User: The target is ribosome-binding factor A: MSEYSGKRLENRILETISTMIVNGMIKNPNLSRFTSITEVDLSSDNANATVYVSCADERGLDKTVRALNSASGFIQTHIAKVLKTRNTPKLLFKADNSFIEGERLNNIIDEAMGRK

The starting nanobody, numbered sequentially along its chain, is: EVQLVESGGGLVQPGGSLRLSCVGSGRHSNFLSMGWYRQAPGQEPEFLARILFLSITSYADSVKGRFTISRDLAKSTVYLQMDYLKPEDTAVYYCNAYGGRYGVEAWGQGTQVTVSS

This is the structural model for those sequences.
């Protein structure tokens, strides 16, 4: 029996990375404080994970993705420790360009960032 | 499929406190916004508080200083701490998830809060 099912492992990885970001464990000035992890997609053999990233500041999205990729080994090691996985996936962070934008979401973001 | 379940409601005296919990299952952690609304009978739903992205909080003016939103990512839970409750806070309180990759909105079934002597 595998340590985790694919879907359960995806959720646990997402939660672990999100917790690392919230707790300031990833020390990179290019990592936006307005970052969210929106999806984790594991390969069928659980060897690789694509991690999708969104950022309230679109200008900071590319920098945030690069910051996370530069820390991918550190993040992978932490995941292995927390989840006690024998074969922890390699991580590739990508910008999430697929979320649905609309007036409501944009207004929520602008209000939260003090742009109105 | 996303499911949100609220708990922690009840009857409390004016000036009292309650903490609401919202436990999510499925894909709730993929949403950009998690938060709380309330609705009294015959009224439109009222936004109270949200966490946007991982850590950005915002509050309706009517509850600033009295209500605090927080989350525990490991437990997939969002909390609303409500202090100094008034009879006007009486309503059904709903957890809401919005935005993100799937573009959908999810609501819990609600938990009743009644503030009365």
């Amino acid at each position: 029996m595998s340590e985790y099912s694919g879907k359960r492992l995806e959720n646990r990885i997402l939660e672990t990375i999100s917790t690392m970001i919230v707790n300031g464990m990833i020390k990179n000035p290019n990592l936006s404080r307005f970052t969210s992890i929106t999806e984790v997609d594991l390969s069928s053999d659980n060897a690789n994970a694509t991690v999708y990233v969104s950022c309230a500041d679109e200008r900071g999205l590319d920098k945030t993705v690069r910051a996370l990729n530069s820390a991918s080994g550190f993040i992978q090691t932490h995941i292995a420790k927390v989840l006690k996985t024998r074969n922890t996936p390699k991580l590739l962070f990508k910008a999430d360009n697929s979320f649905i934008e609309g007036e409501r979401l944009n207004n929520i973001i602008d209000e939260a960032m003090g742009r109105k | 499929e996303v499911q949100l379940v609220e708990s922690g409601g009840g009857l409390v005296q004016p000036g009292g406190s309650l903490r609401l919990s919202c436990v999510g299952s499925g894909r709730h952690s993929n949403f950009l916004s998690m938060g709380w609304y309330r609705q009294a009978p015959g009224q439109e739903p009222e936004f109270l508080a949200r966490i946007l992205f991982l850590s950005i909080t915002s509050y309706a003016d009517s509850v600033k200083g009295r209500f605090t939103i927080s989350r525990d990512l490991a437990k997939s839970t969002v909390y609303l701490q409500m202090d100094y409750l008034k009879p006007e806070d009486t309503a059904v309180y709903y957890c809401n998830a919005y935005g993100g990759r799937y573009g959908v909105e999810a609501w819990g079934q609600g938990t009743q809060v009644t503030v009365s002597s």

All structures and effects here come from computation, not from experiment.

What do the binder replacements R101Q and Y102F do?

Model: They are predicted to destabilize the complex. In the binder's CDR3, Arg101 forms a salt bridge with target Asp96 and a hydrogen bond with target Ser98, while Tyr102 hydrogen-bonds to target Glu39. The variant cannot be placed reliably, but losing the charge and the hydroxyl may undo these polar links. The starting design remains the current lead.

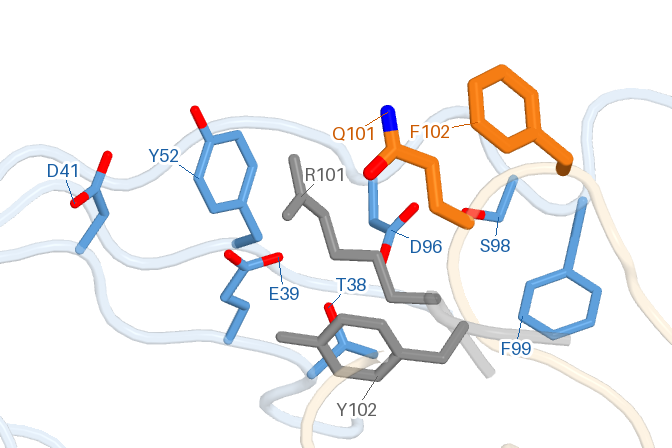
Binder R101Q and Y102F, with old side chains gray and new ones orange, beside target residues in blue, including Glu39, Asp96 and Ser98. Each close-up shows one of several predicted models, with close polar atoms joined by dashes; the text goes by what most predictions agree on, which may be fewer bonds.

User: What about L54T with S55E?

Model: This pair is predicted to destabilize the complex. Binder Leu54, in CDR2, nestles among target Ser18, Ile21, Val22, Thr35 and Ser36, while binder Ser55 only grazes target Arg33. No dependable model emerges. Threonine may be too small and polar for the leucine's partly hydrophobic site, though the glutamate could also contribute.

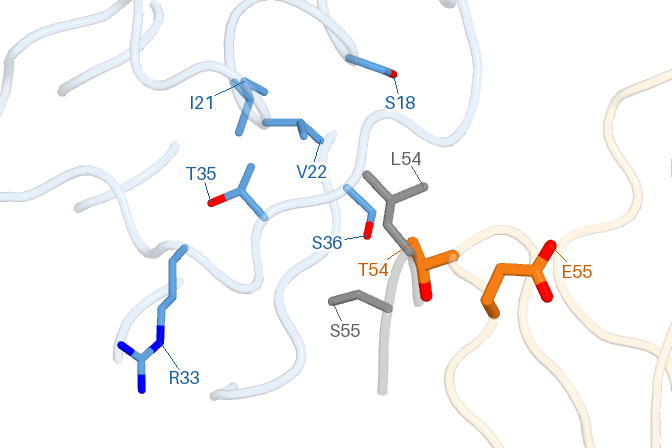
L54T and S55E with target Ser18, Ile21, Val22 and Arg33.

User: And F53Y with L54I?

Model: The prediction is a less stable complex. Binder Phe53 lies against target Phe34, Thr35, Ser36, Ser54, Cys55, Ala56 and Ile109. The new contacts are uncertain. Both replacements are conservative, so this stretch of CDR2 may have little room for an added hydroxyl or different branching.

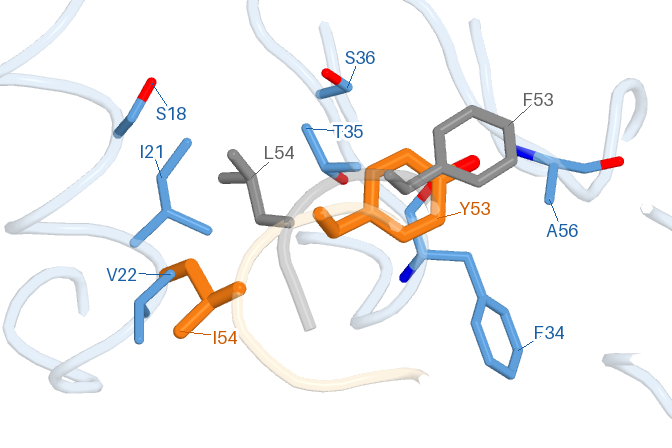
F53Y and L54I overlaid on the earlier pose, with target Ile21, Val22, Phe34 and Ser36.

User: How does S55A fare?

Model: It is predicted to destabilize the complex. The binder serine's faint contact with target Arg33 does not explain this, and the alanine variant has no trustworthy placement to examine.

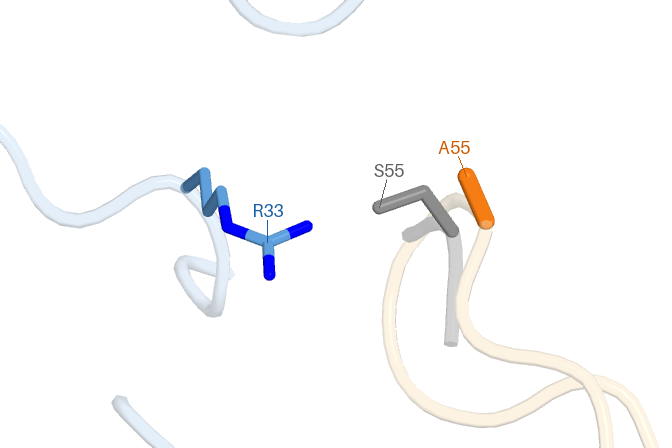
S55A beside target Arg33.

User: What happens with R101H?

Model: Histidine here is predicted to destabilize the complex. Its position is unresolved, but it is shorter than arginine and mostly neutral, so it probably cannot keep the salt bridge to target Asp96. The earlier glutamine lacks that charge too.

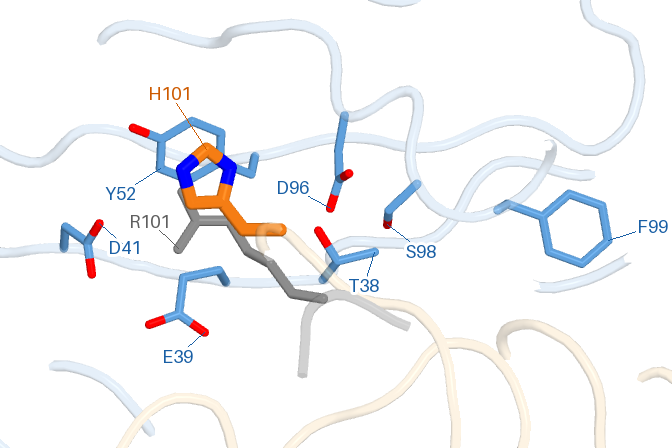
R101H with target Glu39, Asp96, Ser98 and Phe99.

User: What about S29R and Y98H?

Model: Together they are expected to destabilize the complex. Binder Ser29, in CDR1, just brushes target Leu14 and Ile37, while binder Tyr98 rests on a target helix at Arg104, Leu105 and Ile108. Without a reliable model, crowding by the arginine and poorer helix coverage by the histidine both remain possible.

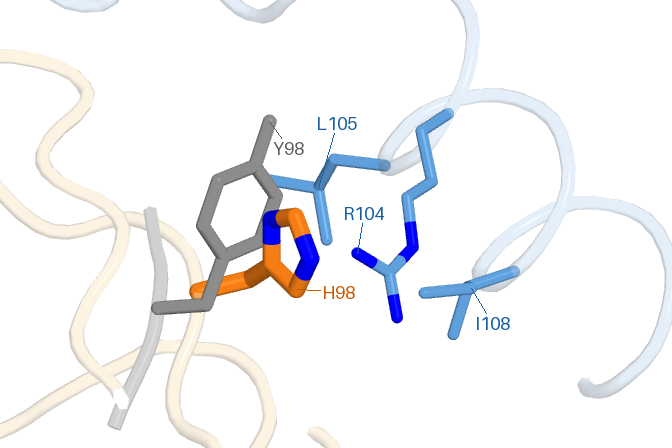
Y98H with target Arg104, Leu105 and Ile108.

User: And L54G with E105D?

Model: These are predicted to destabilize the complex. Glycine removes the binder side chain that meets target Ile21 and Val22, and aspartate shortens the one that forms a salt bridge with target Arg104. Either could matter, and the variant settles into no clear arrangement.

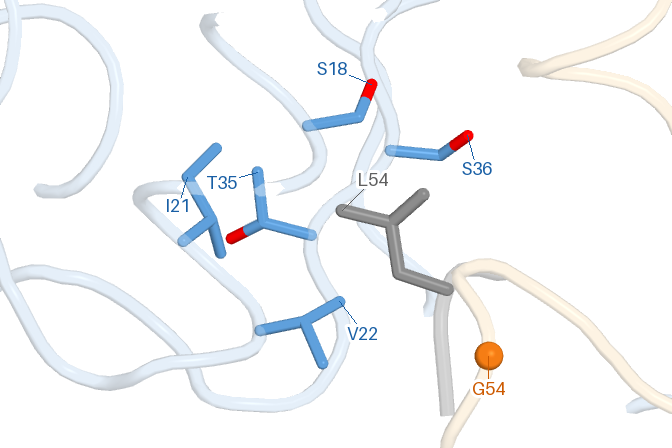
L54G overlaid on the earlier pose, with target Ser18, Ile21 and Val22.

User: What does L52N do?

Model: It is predicted to destabilize the complex, so the starting design is still the current lead. Binder Leu52 leans on target Ile108. The asparagine's contacts are uncertain, but a polar amide is probably a poor partner for that hydrophobic surface.

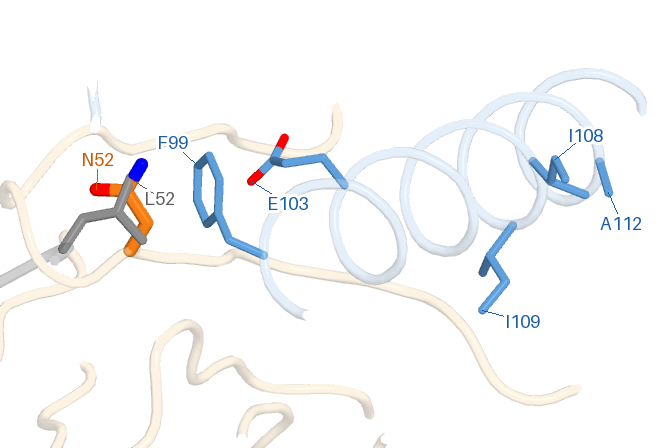
L52N with target Phe99, Ile108, Ile109 and Ala112.

User: How about F53G with Y98L?

Model: This pair is predicted to stabilize the complex greatly, and the variant becomes the current lead. Binder Gly53 only skims target Phe34 and Ser36, giving up the phenylalanine's broad contact. Binder Leu98 keeps target Arg104 and Leu105 but no longer reaches Ile108.

The whole binder shifts. Its Asn30 now meets target Phe99, and its Leu32 gains target Ala56 and Glu101. Meanwhile its Leu52 leaves target Ile108, and its Arg101 loses packing against target Glu39 and Asp96 while keeping the salt bridge. Removing bulky rings may let the binder seat better, although neither replacement can be credited alone.

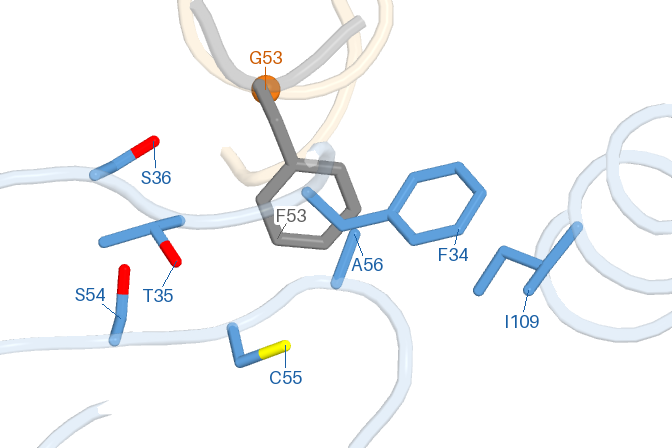
F53G with target Phe34, Thr35, Ser36, Ala56 and Ile109.

User: From there, what do Y102F and E105R do?

Model: They are predicted to destabilize the complex severely. Binder Tyr102 now has only a glancing contact with target Ile100, whereas binder Glu105 still pairs with target Arg104. No convincing model results. The charge reversal is the likelier cause, since it would turn attraction into repulsion.

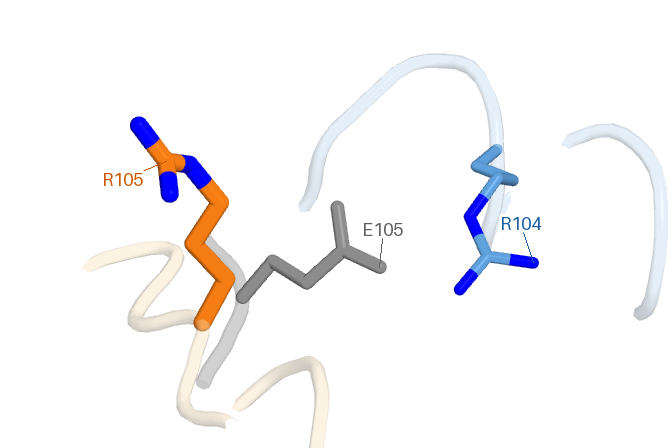
E105R overlaid on the earlier pose, beside target Arg104.

User: What about G53F with S55G?

Model: Strong destabilization of the complex is predicted. In the current lead, binder Gly53 sits near target Phe34 and Ser36, and binder Ser55 now rests against target Val22. The variant's placement is unclear. The restored ring may not fit the shifted arrangement, but the new glycine also removes a contacting side chain and could loosen the loop.

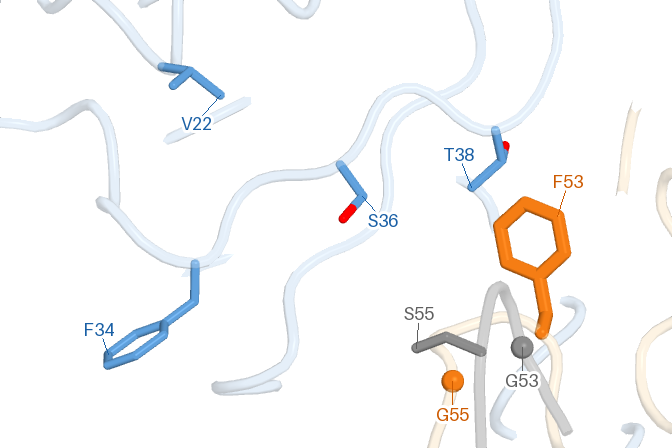
G53F and S55G with target Val22, Phe34 and Ser36.

User: And N96D with R101Y?

Model: These replacements are predicted to destabilize the complex greatly. Binder Asn96 hydrogen-bonds to target Arg104, and binder Arg101 engages target Asp96, Ser98 and Phe99. The new contacts cannot be established. Tyrosine, like glutamine and histidine, would probably forfeit the salt bridge, though the aspartate's share is unknown.

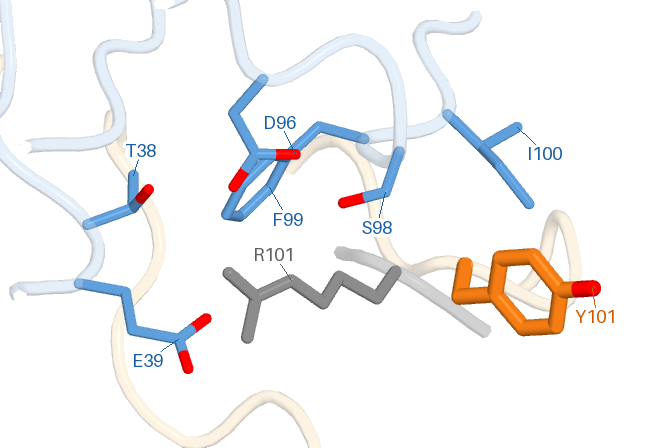
R101Y overlaid on the earlier pose, with target Asp96, Ser98 and Phe99.

User: What does L52I do?

Model: It is predicted to stabilize the complex and is carried into the current lead. Binder Leu52 touches target Phe34, Ala56 and Ile109, and isoleucine keeps Phe34 and Ile109. Elsewhere, binder Leu73 loses target Ser18, and binder Leu98 loses target Arg104. These losses do not explain the gain. Isoleucine stays hydrophobic, unlike the earlier asparagine, and its branching may suit the local backbone.

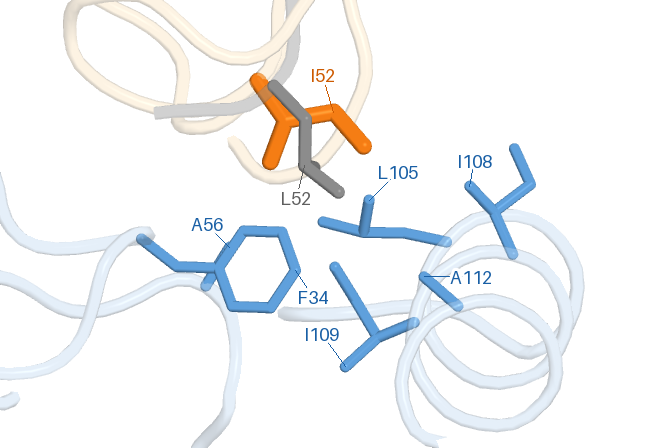
L52I with target Phe34, Ala56, Ile108 and Ile109.

User: How do L54N and L98V fare?

Model: The complex is predicted to be far less stable. Binder Leu54 covers the patch around target Ile21 and Val22, and binder Leu98 reaches target Leu105. There is no firm placement for the variant, but a polar asparagine and a shorter valine could each erode hydrophobic contact.

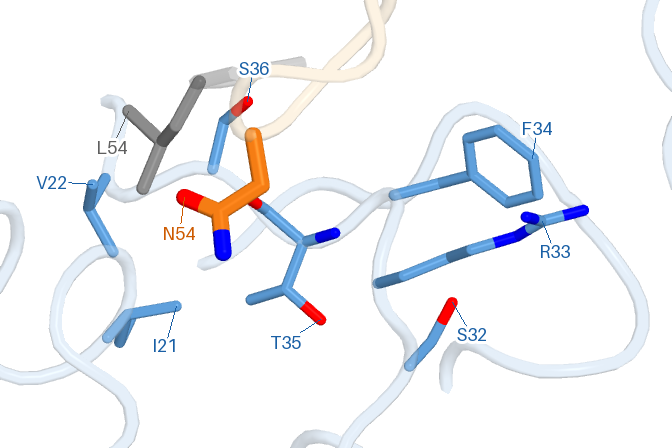
L54N overlaid on the earlier pose, with target Ile21, Val22, Thr35 and Ser36.

User: What about S55D?

Model: Aspartate is predicted to destabilize the complex sharply. It replaces the binder serine lying against target Val22, and its own contacts are unresolved. A charge beside that nonpolar side chain may be costly. Since alanine also fares worse in the starting design, serine's small, neutral but polar character may matter.

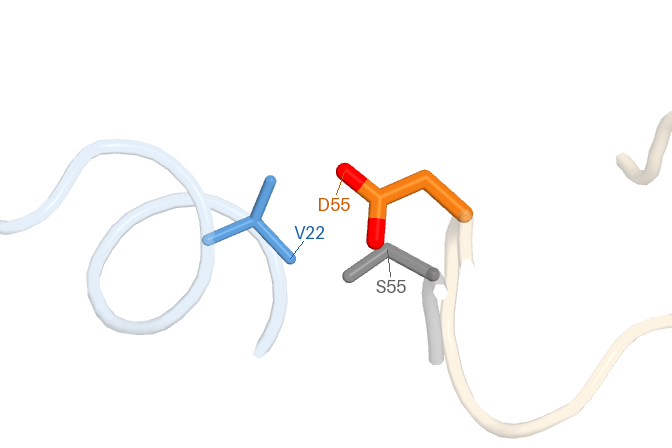
S55D beside target Val22.

User: And Y102R with G103D?

Model: A large destabilization of the complex is predicted. Both binder positions make only marginal contact with target Ile100, before and after. Binder Ile52 gains target Ile108 and binder Leu98 regains target Arg104, but binder Val104 loses target Gly102. The contacts hardly account for so large an effect; perhaps CDR3 needs the glycine's flexibility or tolerates the new charges poorly.

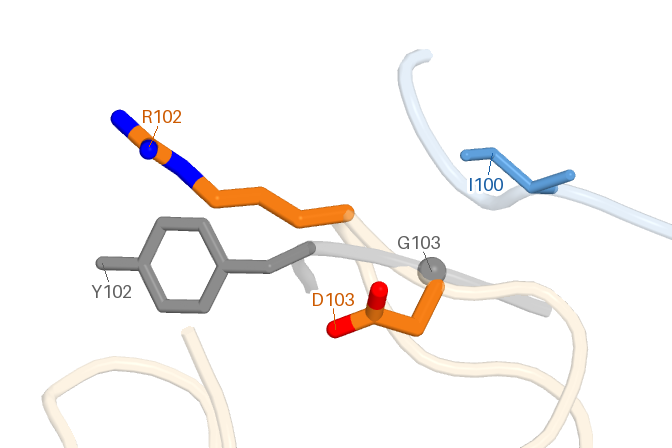
Y102R and G103D beside target Ile100, with the old binder overlaid on the new pose.

User: What happens with I56V and V104Y?

Model: They are predicted to destabilize the complex. Binder Val56 keeps the isoleucine's contacts with target Arg33 and Phe34, while binder Tyr104 adds target Glu101 to the valine's Ile100 and Gly102. The contacts give no clear reason. The smaller residue may pack less snugly, or the tyrosine may strain CDR3.

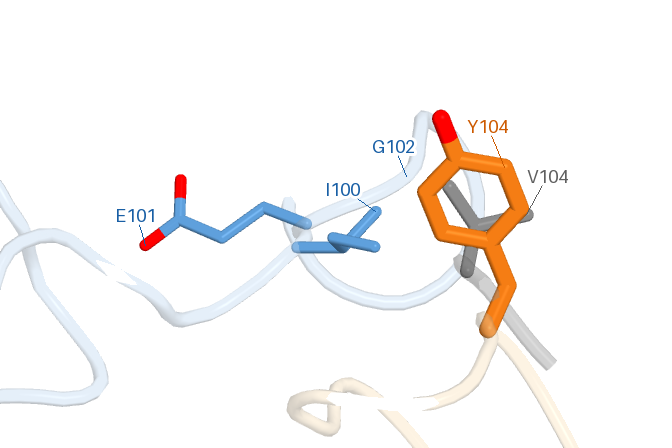
V104Y with target Ile100, Glu101 and Gly102.

User: What about I56F with Y102H?

Model: This variant is predicted to stabilize the complex and takes over as the current lead. Binder Phe56 retains target Arg33 and Phe34 and extends to Ala112, while binder His102, like the tyrosine, only grazes target Ile100. Binder Leu54 gains a backbone-to-backbone hydrogen bond with target Thr35, binder Leu73 recovers target Ser18, and binder Arg101 loses packing against target Ser98. The phenyl ring's longer reach is a plausible cause, though the two replacements are not tested separately.

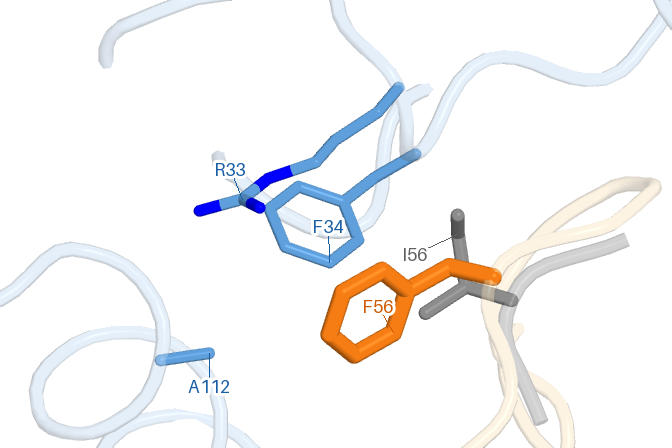
I56F with target Arg33, Phe34 and Ala112.

User: Which design is best overall?

Model: The current lead, which carries L52I, F53G, I56F, Y98L and Y102H. It is predicted to form a far more stable complex than the starting design, with a confidently modelled interface. Its sequence is: EVQLVESGGGLVQPGGSLRLSCVGSGRHSNFLSMGWYRQAPGQEPEFLARIIGLSFTSYADSVKGRFTISRDLAKSTVYLQMDYLKPEDTAVYYCNALGGRHGVEAWGQGTQVTVSS

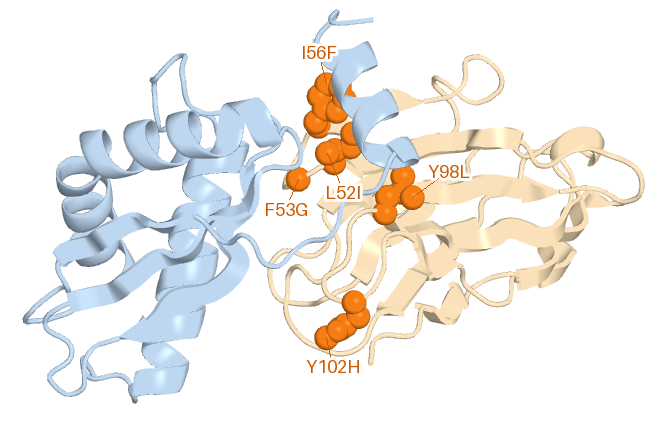
The whole final complex, with the target pale blue, the binder pale orange and side chains that differ from the start as orange spheres.

User: What does this target want from a binder?

Model: The predictions favor a largely hydrophobic CDR2. Binder Ile52 meets target Phe34 and Ile109, binder Leu54 covers target Ile21 and Val22, and binder Phe56 spans target Arg33, Phe34 and Ala112. Between them, small residues are favored: serine at 55, and glycine at 53 when paired with Leu98 in CDR3. That leucine and binder Leu32 both rest on target Leu105.

In CDR3, the predictions favor complementary charges and hydrogen bonds. Binder Arg101 pairs with target Asp96, and binder Glu105 with target Arg104, which also hydrogen-bonds to binder Asn96 and framework Tyr37. Binder Gly100 adds a backbone hydrogen bond to target Ile100, with binder Val104 packed alongside.

Single replacements argue against asparagine at binder position 52, alanine or aspartate at 55, and histidine at 101. Paired ones suggest, less directly, avoiding a ring at 53 and leaving binder Leu54, Gly103, Val104 and Glu105 in place. Overall, the predictions favor side chains that let the loops fit together against the target, even when an individual residue touches less of it.